The target was a carrier domain-containing protein from Pseudomonas, possibly just one domain of it, and the binder was an antibody Fv. Every structure and outcome here was computed, and none was measured.

Target sequence: MAEIWADVLKVERVGLSDDFFELGGHSLLATQLISRIHTGLGIDIPLRLIFEKPQLNEFIQAFASSGLSLTEDGLSDIEKMMNEMAGI

Starting design: VH: EVQLVESGGGLVRPGRSLRLSCTVSGFISDDDGMSWVRQAPGKGLEWISFIDGKAFNYTKEYAASVKGRFTISRDDSKNIAYLQMNSLKTEDTAVYYCTRDVIVETPSGPITVMDVWGQGTTVTVSS VL: DIQMTQSPSSLSASVGDRVTITCRTSQDVGNLLAWYQQKPGKAPKLLIFDASRLQTGVPSRFSGSGSGTVFTLTISSLQPEDFAAYYCQQLYSTPLTFGQGTRLEIK

A model of the two together, with the target as the first chain:
């Protein structure tokens, strides 16, 4: 997930507490982010999520709690990201 | 039906300021953005700025040719977008168009489309 | 900045001809490319978005193709009302650059 954000935002790294809009995000990059997450991780994410949860950690956690439409591969990737956020 | 009407163009001397307005009639969503595009006489189109809707915290972007001199803003209560143009130069002479920037769903995900354009307003910067 | 180069810069064609205009981008823009028509003294009008999707109300003789760095706009049977300038635009990254335009003259 952090790598997709970094590539879309054209930044070297994205940390768990970084904010999409503070890193230079806007609607054009938000639409590309959602499309890349869909093709890269198999996860369907509503566009509204990035402006409701603009921090990377909050954005990732929203999948687990909101009941978003997820593929089997996408669920595995979310689980890995949540473990990374917990410091495992 | 959405319509855009630009106003505020005119003749000004270099170094002066001018404020353009883009009045929107019809419905515009919180997700919808607004752009300004200009066209110098006999030349092509140049994108110069956009402002996002409320849903994206009204984030703004500028072309390098105008950054630091032009400011885009919007007042959703009045359905108006603005372009404040400071420190005008002769190369800013153009017809200025505003556009509605909508988000369209596609099978590969959402995309941005500049689907509605105003008629343009003419700015002439001449000594 | 992503540079956009259209070819040809101008052309003349007859009613009924098939016309092709090419847009080349300096970087991969995926499918995030639009085509516009602009008649003299008028605002641009969206024809094609997402490289190949036809805007509502645009005649089916207009089509777009390509991806990445090379895109084409095709008019399958040229009509008198198609006399205009045509522009491509990438919507991949700011600044949202346009091609320099192609002027189509109809004899």
């Amino acid at each position: 997930m952090a790598e997709i954000w970094a590539d879309v935002l054209k930044v070297e790294r994205v940390g768990l507490s970084d904010d999409f809009f503070e890193l230079g995000g806007h609607s054009l990059l938000a639409t590309q982010l959602i499309s890349r997450i869909h093709t890269g991780l198999g996860i369907d994410i509503p566009l509204r999520l990035i402006f409701e949860k603009p921090q990377l950690n909050e954005f990732i956690q929203a999948f687990a709690s909101s009941g978003l439409s997820l593929t089997e591969d996408g669920l595995s990737d979310i689980e890995k990201m949540m473990n990374e956020m917990a410091g495992i | 039906e959405v319509q855009l009407v630009e106003s505020g163009g005119g003749l000004v001397r270099p170094g002066r300021s001018l404020r353009l307005s883009c009045t929107v009639s019809g419905f515009i969503s919180d997700d919808d953005g607004m752009s300004w595009v200009r066209q110098a006489p006999g030349k092509g189109l140049e994108w110069i700025s956009f402002i996002d809707g409320k849903a994206f915290n009204y984030t703004k972007e500028y072309a390098a040719s105008v950054k630091g001199r032009f400011t885009i803003s919007r007042d959703d209560s009045k359905n108006i977008a603005y372009l404040q143009m400071n420190s005008l130069k002769t190369e800013d002479t153009a017809v200025y168009y505003c556009t509605r920037d909508v988000i369209v769903e596609t099978p590969s995900g959402p995309i941005t489309v500049m689907d509605v354009w105003g008629q343009g307003t003419t700015v002439t910067v001449s000594s | 900045d992503i540079q956009m180069t259209q070819s040809p810069s101008s052309l003349s064609a007859s009613v009924g001809d098939r016309v092709t205009i090419t847009c080349r981008t300096s970087q991969d823009v995926g499918n995030l490319l639009a085509w516009y028509q602009q008649k003299p003294g008028k605002a641009p009008k969206l024809l094609i978005f997402d490289a190949s999707r036809l805007q509502t109300g645009v005649p089916s003789r207009f089509s777009g193709s390509g991806s990445g760095t090379v895109f084409t706009l095709t008019i399958s049977s040229l009509q008198p009302e198609d006399f205009a300038a045509y522009y491509c635009q990438q919507l991949y990254s700011t600044p949202l650059t346009f091609g320099q335009g192609t002027r189509l003259e109809i004899k």

Numbering runs sequentially along each chain. Residues marked heavy or light belong to the antibody, and all others to the target.

The starting design sat on a mostly helical surface. In CDR-H2, heavy Phe56 lay against Phe21, Ser27, Ala30, Leu47 and Phe51, while heavy Asp52 hydrogen-bonded to the side chain and backbone of Ser27. Heavy Phe50, Thr59 and Glu61 gathered around His26, on a loop. CDR-H3 covered Thr31, Ile34 and Leu47, and light Leu32 and Tyr92 met Gln32.

## Trial 1

Light T94I replaced a CDR-L3 threonine that grazed His26 and Leu28. The modelled interface was essentially unchanged, and the starting design remained the working design. Isoleucine did rest against Leu28, a natural hydrophobic pairing, but apparently added little.

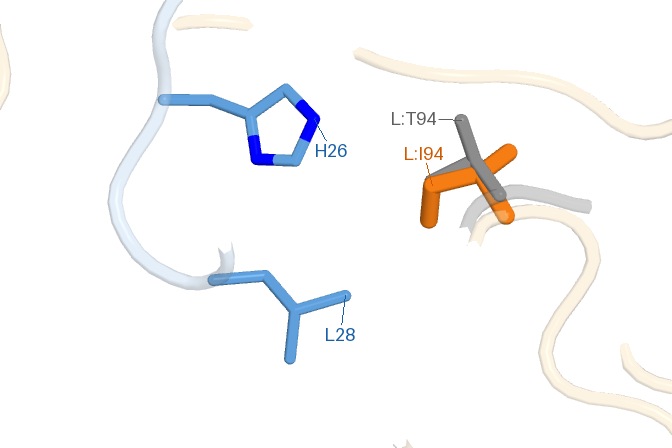
Light T94I beside His26 and Leu28, with the old side chain gray, the new one orange and target residues blue. The close-ups each come from a single predicted structure, whose polar contacts are dashed; the text goes by what most predictions agree on, which may be fewer bonds.

## Trial 2

Heavy A55L+F56D+P110F changed the alanine against Phe51, the phenylalanine in the largely hydrophobic patch, and the proline on Thr31 and Ile34. The variant underperformed badly in silico and was dropped. No reliable pose emerged. Burying aspartate's charge among nonpolar residues is a plausible cause, though the other mutations may have contributed.

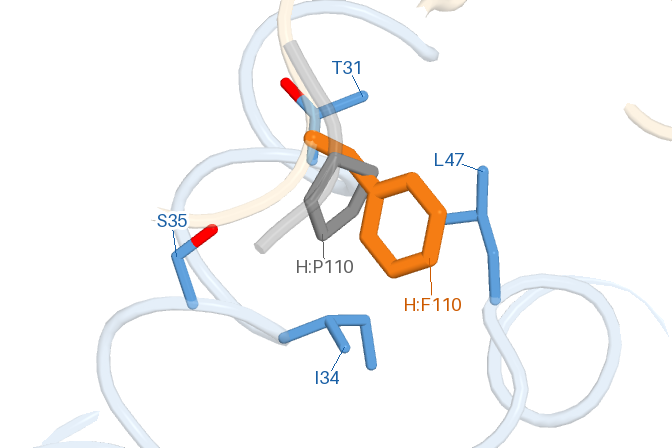
Heavy P110F with Thr31, Ile34, Ser35 and Leu47.

## Trial 3

Heavy A55Y enlarged the small CDR-H2 side chain touching Phe51. The modelled interface improved, and this became the working design. Tyrosine kept the same partner, so the gain may have come from a broader contact between two aromatic rings.

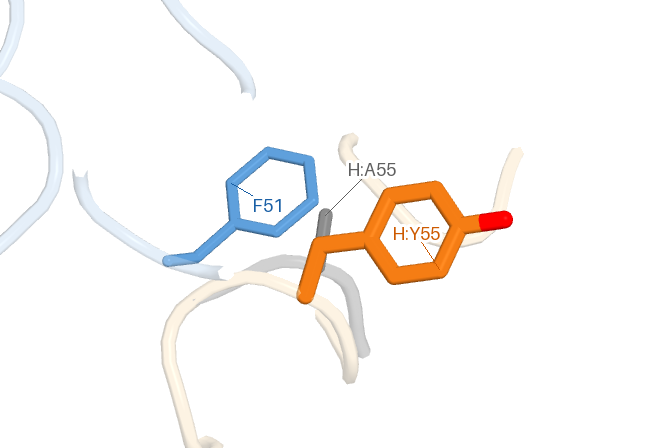
Heavy A55Y next to Phe51.

## Trial 4

Heavy Y55L exchanged that ring on Phe51 for a branched aliphatic side chain. It underperformed in silico, so tyrosine stayed. The complex could no longer be placed with confidence. Since both alanine and tyrosine had supported a pose, leucine's shape seems a likelier problem than its size.

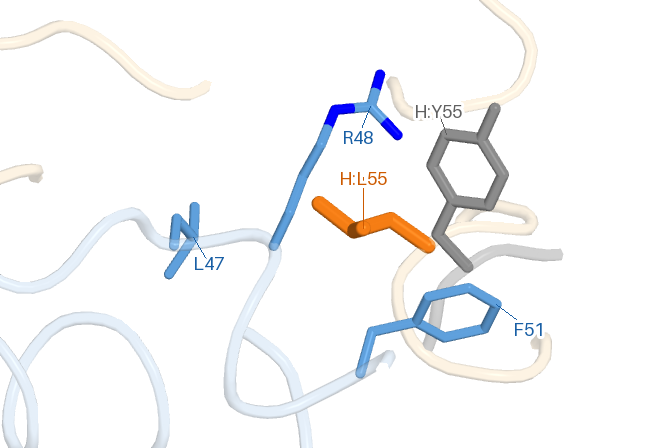
Heavy Y55L with Leu47, Arg48 and Phe51.

## Trial 5

Heavy D52V+N57F+S108D altered the aspartate bonded to Ser27, an asparagine brushing Phe21, and a serine whose backbone bonded to Ser35. The modelled interface deteriorated sharply, and the working design stood. The pose became uncertain. Valine cannot make aspartate's side-chain hydrogen bonds, which makes it a suspect, but its effect was not isolated.

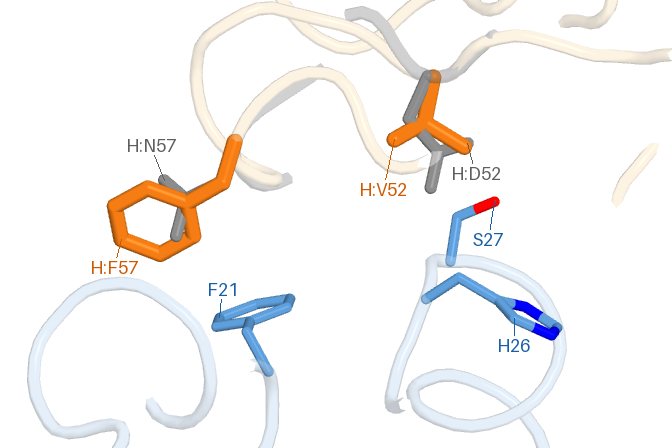
Heavy D52V and N57F near Phe21, His26 and Ser27, with the variant laid onto the earlier design's pose.

## Trial 6

Heavy S108I was paired with light L91I. The serine had its backbone bond to Ser35, and the leucine only skimmed Leu28. In silico the pair made no real difference and was not kept. Heavy Ile108 leaned on His38 instead of bonding to Ser35, perhaps an even trade, while light Ile91 stayed marginal, near Leu28 and Gln32.

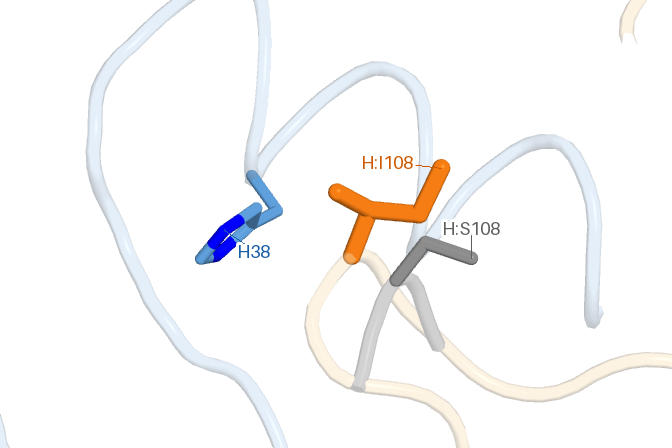
Heavy S108I beside His38.

## Trial 7

Heavy F50V+T59P replaced the phenylalanine on His26 and a threonine now lightly touching Phe21, Gly25, His26 and Ser27. This variant fell far short of the working design in silico and was discarded. It had no dependable pose. Valine may have left His26 poorly supported, or proline may have distorted the backbone of CDR-H2.

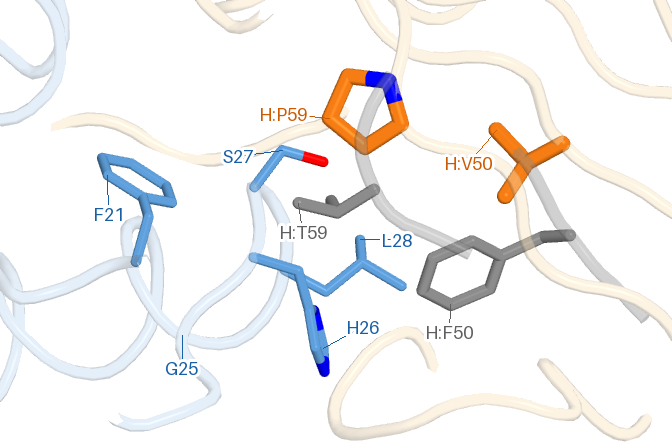
Heavy F50V and T59P with Phe21, Gly25, His26, Ser27 and Leu28.

## Trial 8

Heavy N57R lengthened the residue that just reached Phe21. It outperformed the working design in silico and took its place. Arginine lay against Phe21 and formed a salt bridge with Asp19. Its long stem and charged tip probably suited a spot with both aromatic and polar partners.

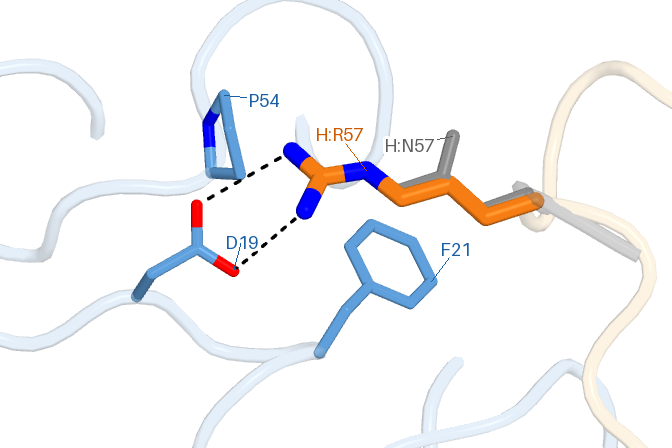
Heavy N57R with Asp19, Phe21 and Pro54.

## Trial 9

Heavy F56L+I103V+P107N shrank the ring in the hydrophobic patch and the isoleucine on Thr31 and Leu47, and replaced a proline grazing His38. The modelled interface deteriorated severely, so none was retained. No trustworthy pose remained. Smaller side chains may have underfilled the interface, and losing proline may have loosened CDR-H3.

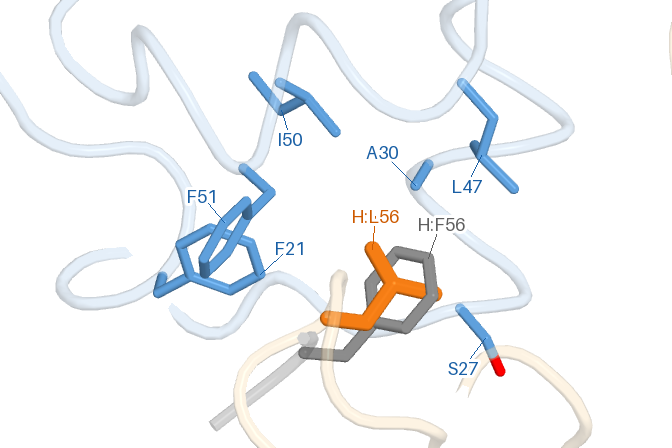
Heavy F56L among Phe21, Ser27, Ala30, Leu47, Ile50 and Phe51.

## Trial 10

Heavy D31E+F56W extended a CDR-H1 aspartate that had no consistent partner and enlarged the ring in the hydrophobic patch. The modelled interface improved, and both were carried forward.

Tryptophan kept all of phenylalanine's partners and added Ile50, while heavy Glu31 reached Phe51. Heavy Arg57 gave up its Asp19 salt bridge and hydrogen-bonded to the backbone of Phe51. Fuller coverage of the patch is a reasonable explanation, but neither mutation can be credited alone.

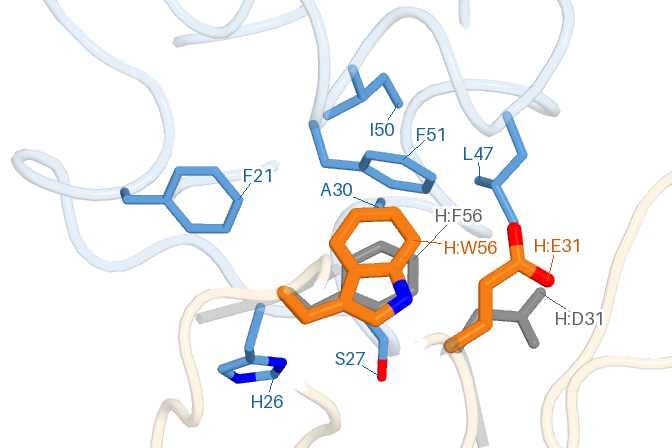
Heavy D31E and F56W with Phe21, Ser27, Ala30, Leu47, Ile50 and Phe51.

## Trial 11

Light T94F returned to the threonine at the edge of Leu28. The modelled interface held level, and threonine stayed. Phenylalanine contacted His26 and Leu28, but heavy Phe50 and Glu61 lost their contacts with His26. As with isoleucine, extra hydrophobic contact here seemed to bring no net benefit.

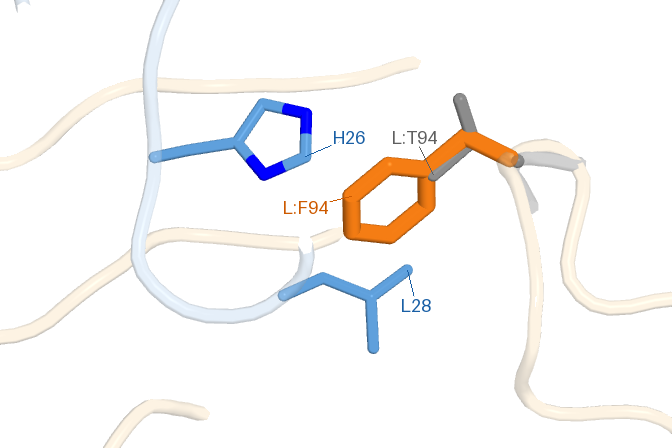
Light T94F next to His26 and Leu28.

## Trial 12

Heavy D52T+I103Y came with light L91Q, changing the hydrogen-bond partner of Ser27, the isoleucine on Thr31 and Leu47, and the leucine skimming Leu28. The combination underperformed by a wide margin in silico and was set aside. Its placement was unreliable. Threonine may have been a poor substitute for the carboxylate, or tyrosine too bulky for its site.

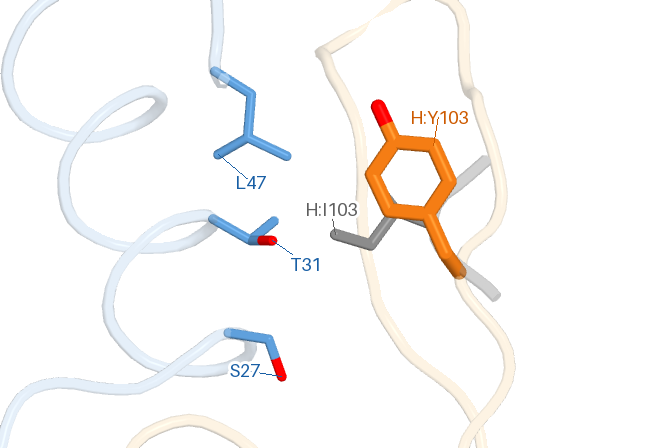
Heavy I103Y with Ser27, Thr31 and Leu47.

## Trial 13

Heavy D52E+R57H was combined with light S93N. The aspartate had held Ser27, the arginine had contacted Phe21 and the Phe51 backbone, and the serine had brushed Leu28. The modelled interface deteriorated markedly, leaving the working design in place.

Glutamate preserved the Ser27 bonds, and histidine kept Phe21 but not the bond to Phe51. Light Asn93 only grazed Lys10, Leu29 and Gln32. Heavy Phe50 and light Leu96 gained Leu28, while heavy Trp56 lost Ile50 and heavy Ile103 lost Thr31. This suggests a shifted fit that intact Ser27 bonds could not make up for.

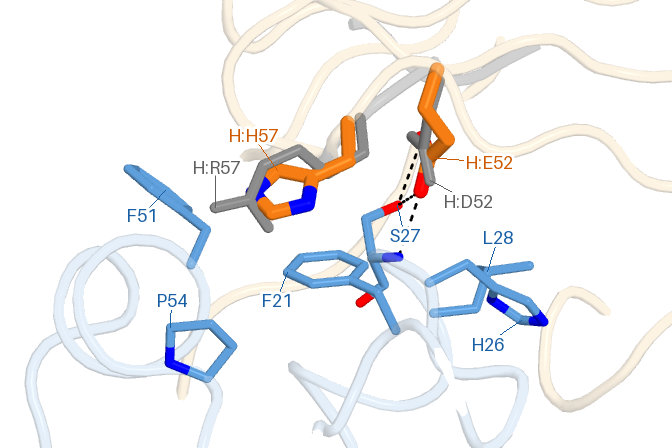
Heavy D52E and R57H with Phe21, His26, Ser27, Leu28 and Phe51.

## Trial 14

Heavy R57L+I103L put leucine in place of both the arginine spanning Phe21 and Phe51 and the isoleucine on Thr31 and Leu47. In silico it underperformed greatly and was not adopted. Heavy Leu57 kept only Phe21, and heavy Leu103 only Leu47. The same Phe51 bond and Thr31 contact had vanished in the previous trial, so one or both probably mattered.

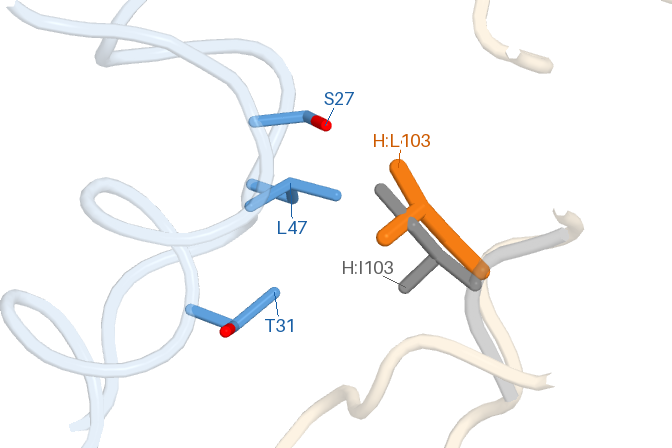
Heavy I103L with Ser27, Thr31 and Leu47.

## Trial 15

Heavy Y55A+P110H+T112Y changed the tyrosine on Phe51, the proline now touching Thr31, Ile34 and Leu47, and a CDR-H3 threonine against Leu28. The variant outperformed the working design in silico and replaced it.

Heavy Ala55 still touched Phe51, heavy His110 kept Thr31 and Leu47 but lost Ile34, and heavy Tyr112 rested on Leu28. Heavy Ile103 also picked up Ser27. The larger CDR-H3 side chains may have fitted the helical surface better, but the contacts do not clearly explain the gain or apportion it.

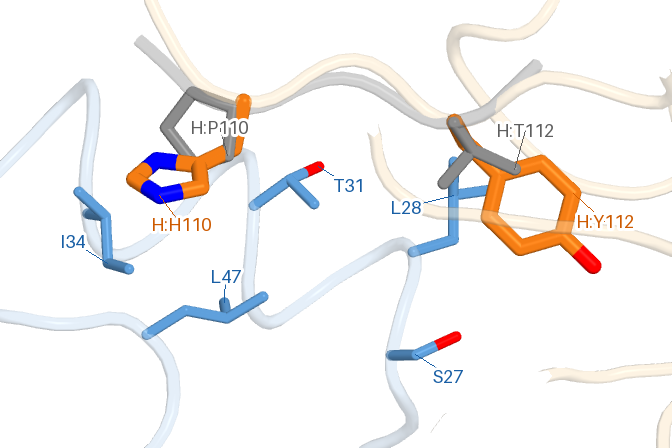
Heavy P110H and T112Y with Ser27, Leu28, Thr31, Ile34 and Leu47.

## The resulting design

That last variant was the best overall. It carried heavy D31E+F56W+N57R+P110H+T112Y, far outperformed the starting design in silico, and had a confidently predicted interface.

Final design: VH: EVQLVESGGGLVRPGRSLRLSCTVSGFISDEDGMSWVRQAPGKGLEWISFIDGKAWRYTKEYAASVKGRFTISRDDSKNIAYLQMNSLKTEDTAVYYCTRDVIVETPSGHIYVMDVWGQGTTVTVSS VL: DIQMTQSPSSLSASVGDRVTITCRTSQDVGNLLAWYQQKPGKAPKLLIFDASRLQTGVPSRFSGSGSGTVFTLTISSLQPEDFAAYYCQQLYSTPLTFGQGTRLEIK

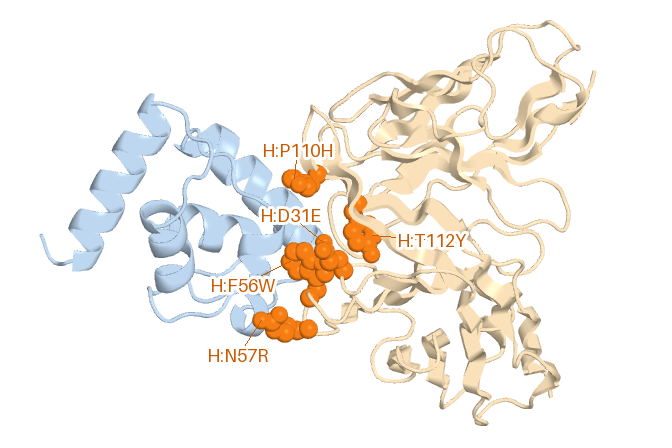
The whole final complex, with the target pale blue, the binder pale orange and side chains that differ from the start as orange spheres.

For this target, the predictions favored a large aromatic at heavy 56, covering Phe21, Ala30, Leu47, Ile50 and Phe51. Beside it, they favored aspartate at heavy 52 to hydrogen-bond with Ser27, and arginine at heavy 57 to span Phe21 and the Phe51 backbone. Isoleucine at heavy 103 bridged Thr31 and Leu47. The best model also had heavy Glu31 on Phe51, heavy Phe50 on His26, heavy His110 and Tyr112 along the helical face, and light Tyr92 on Gln32.

The predictions argued against leucine at heavy 55, where tyrosine or alanine served, and gave no reward for hydrophobic bulk at light 94. They also discouraged shrinking heavy 50 or 56 and replacing heavy Asp52, Arg57 or Ile103, though those warnings all rest on combined mutations.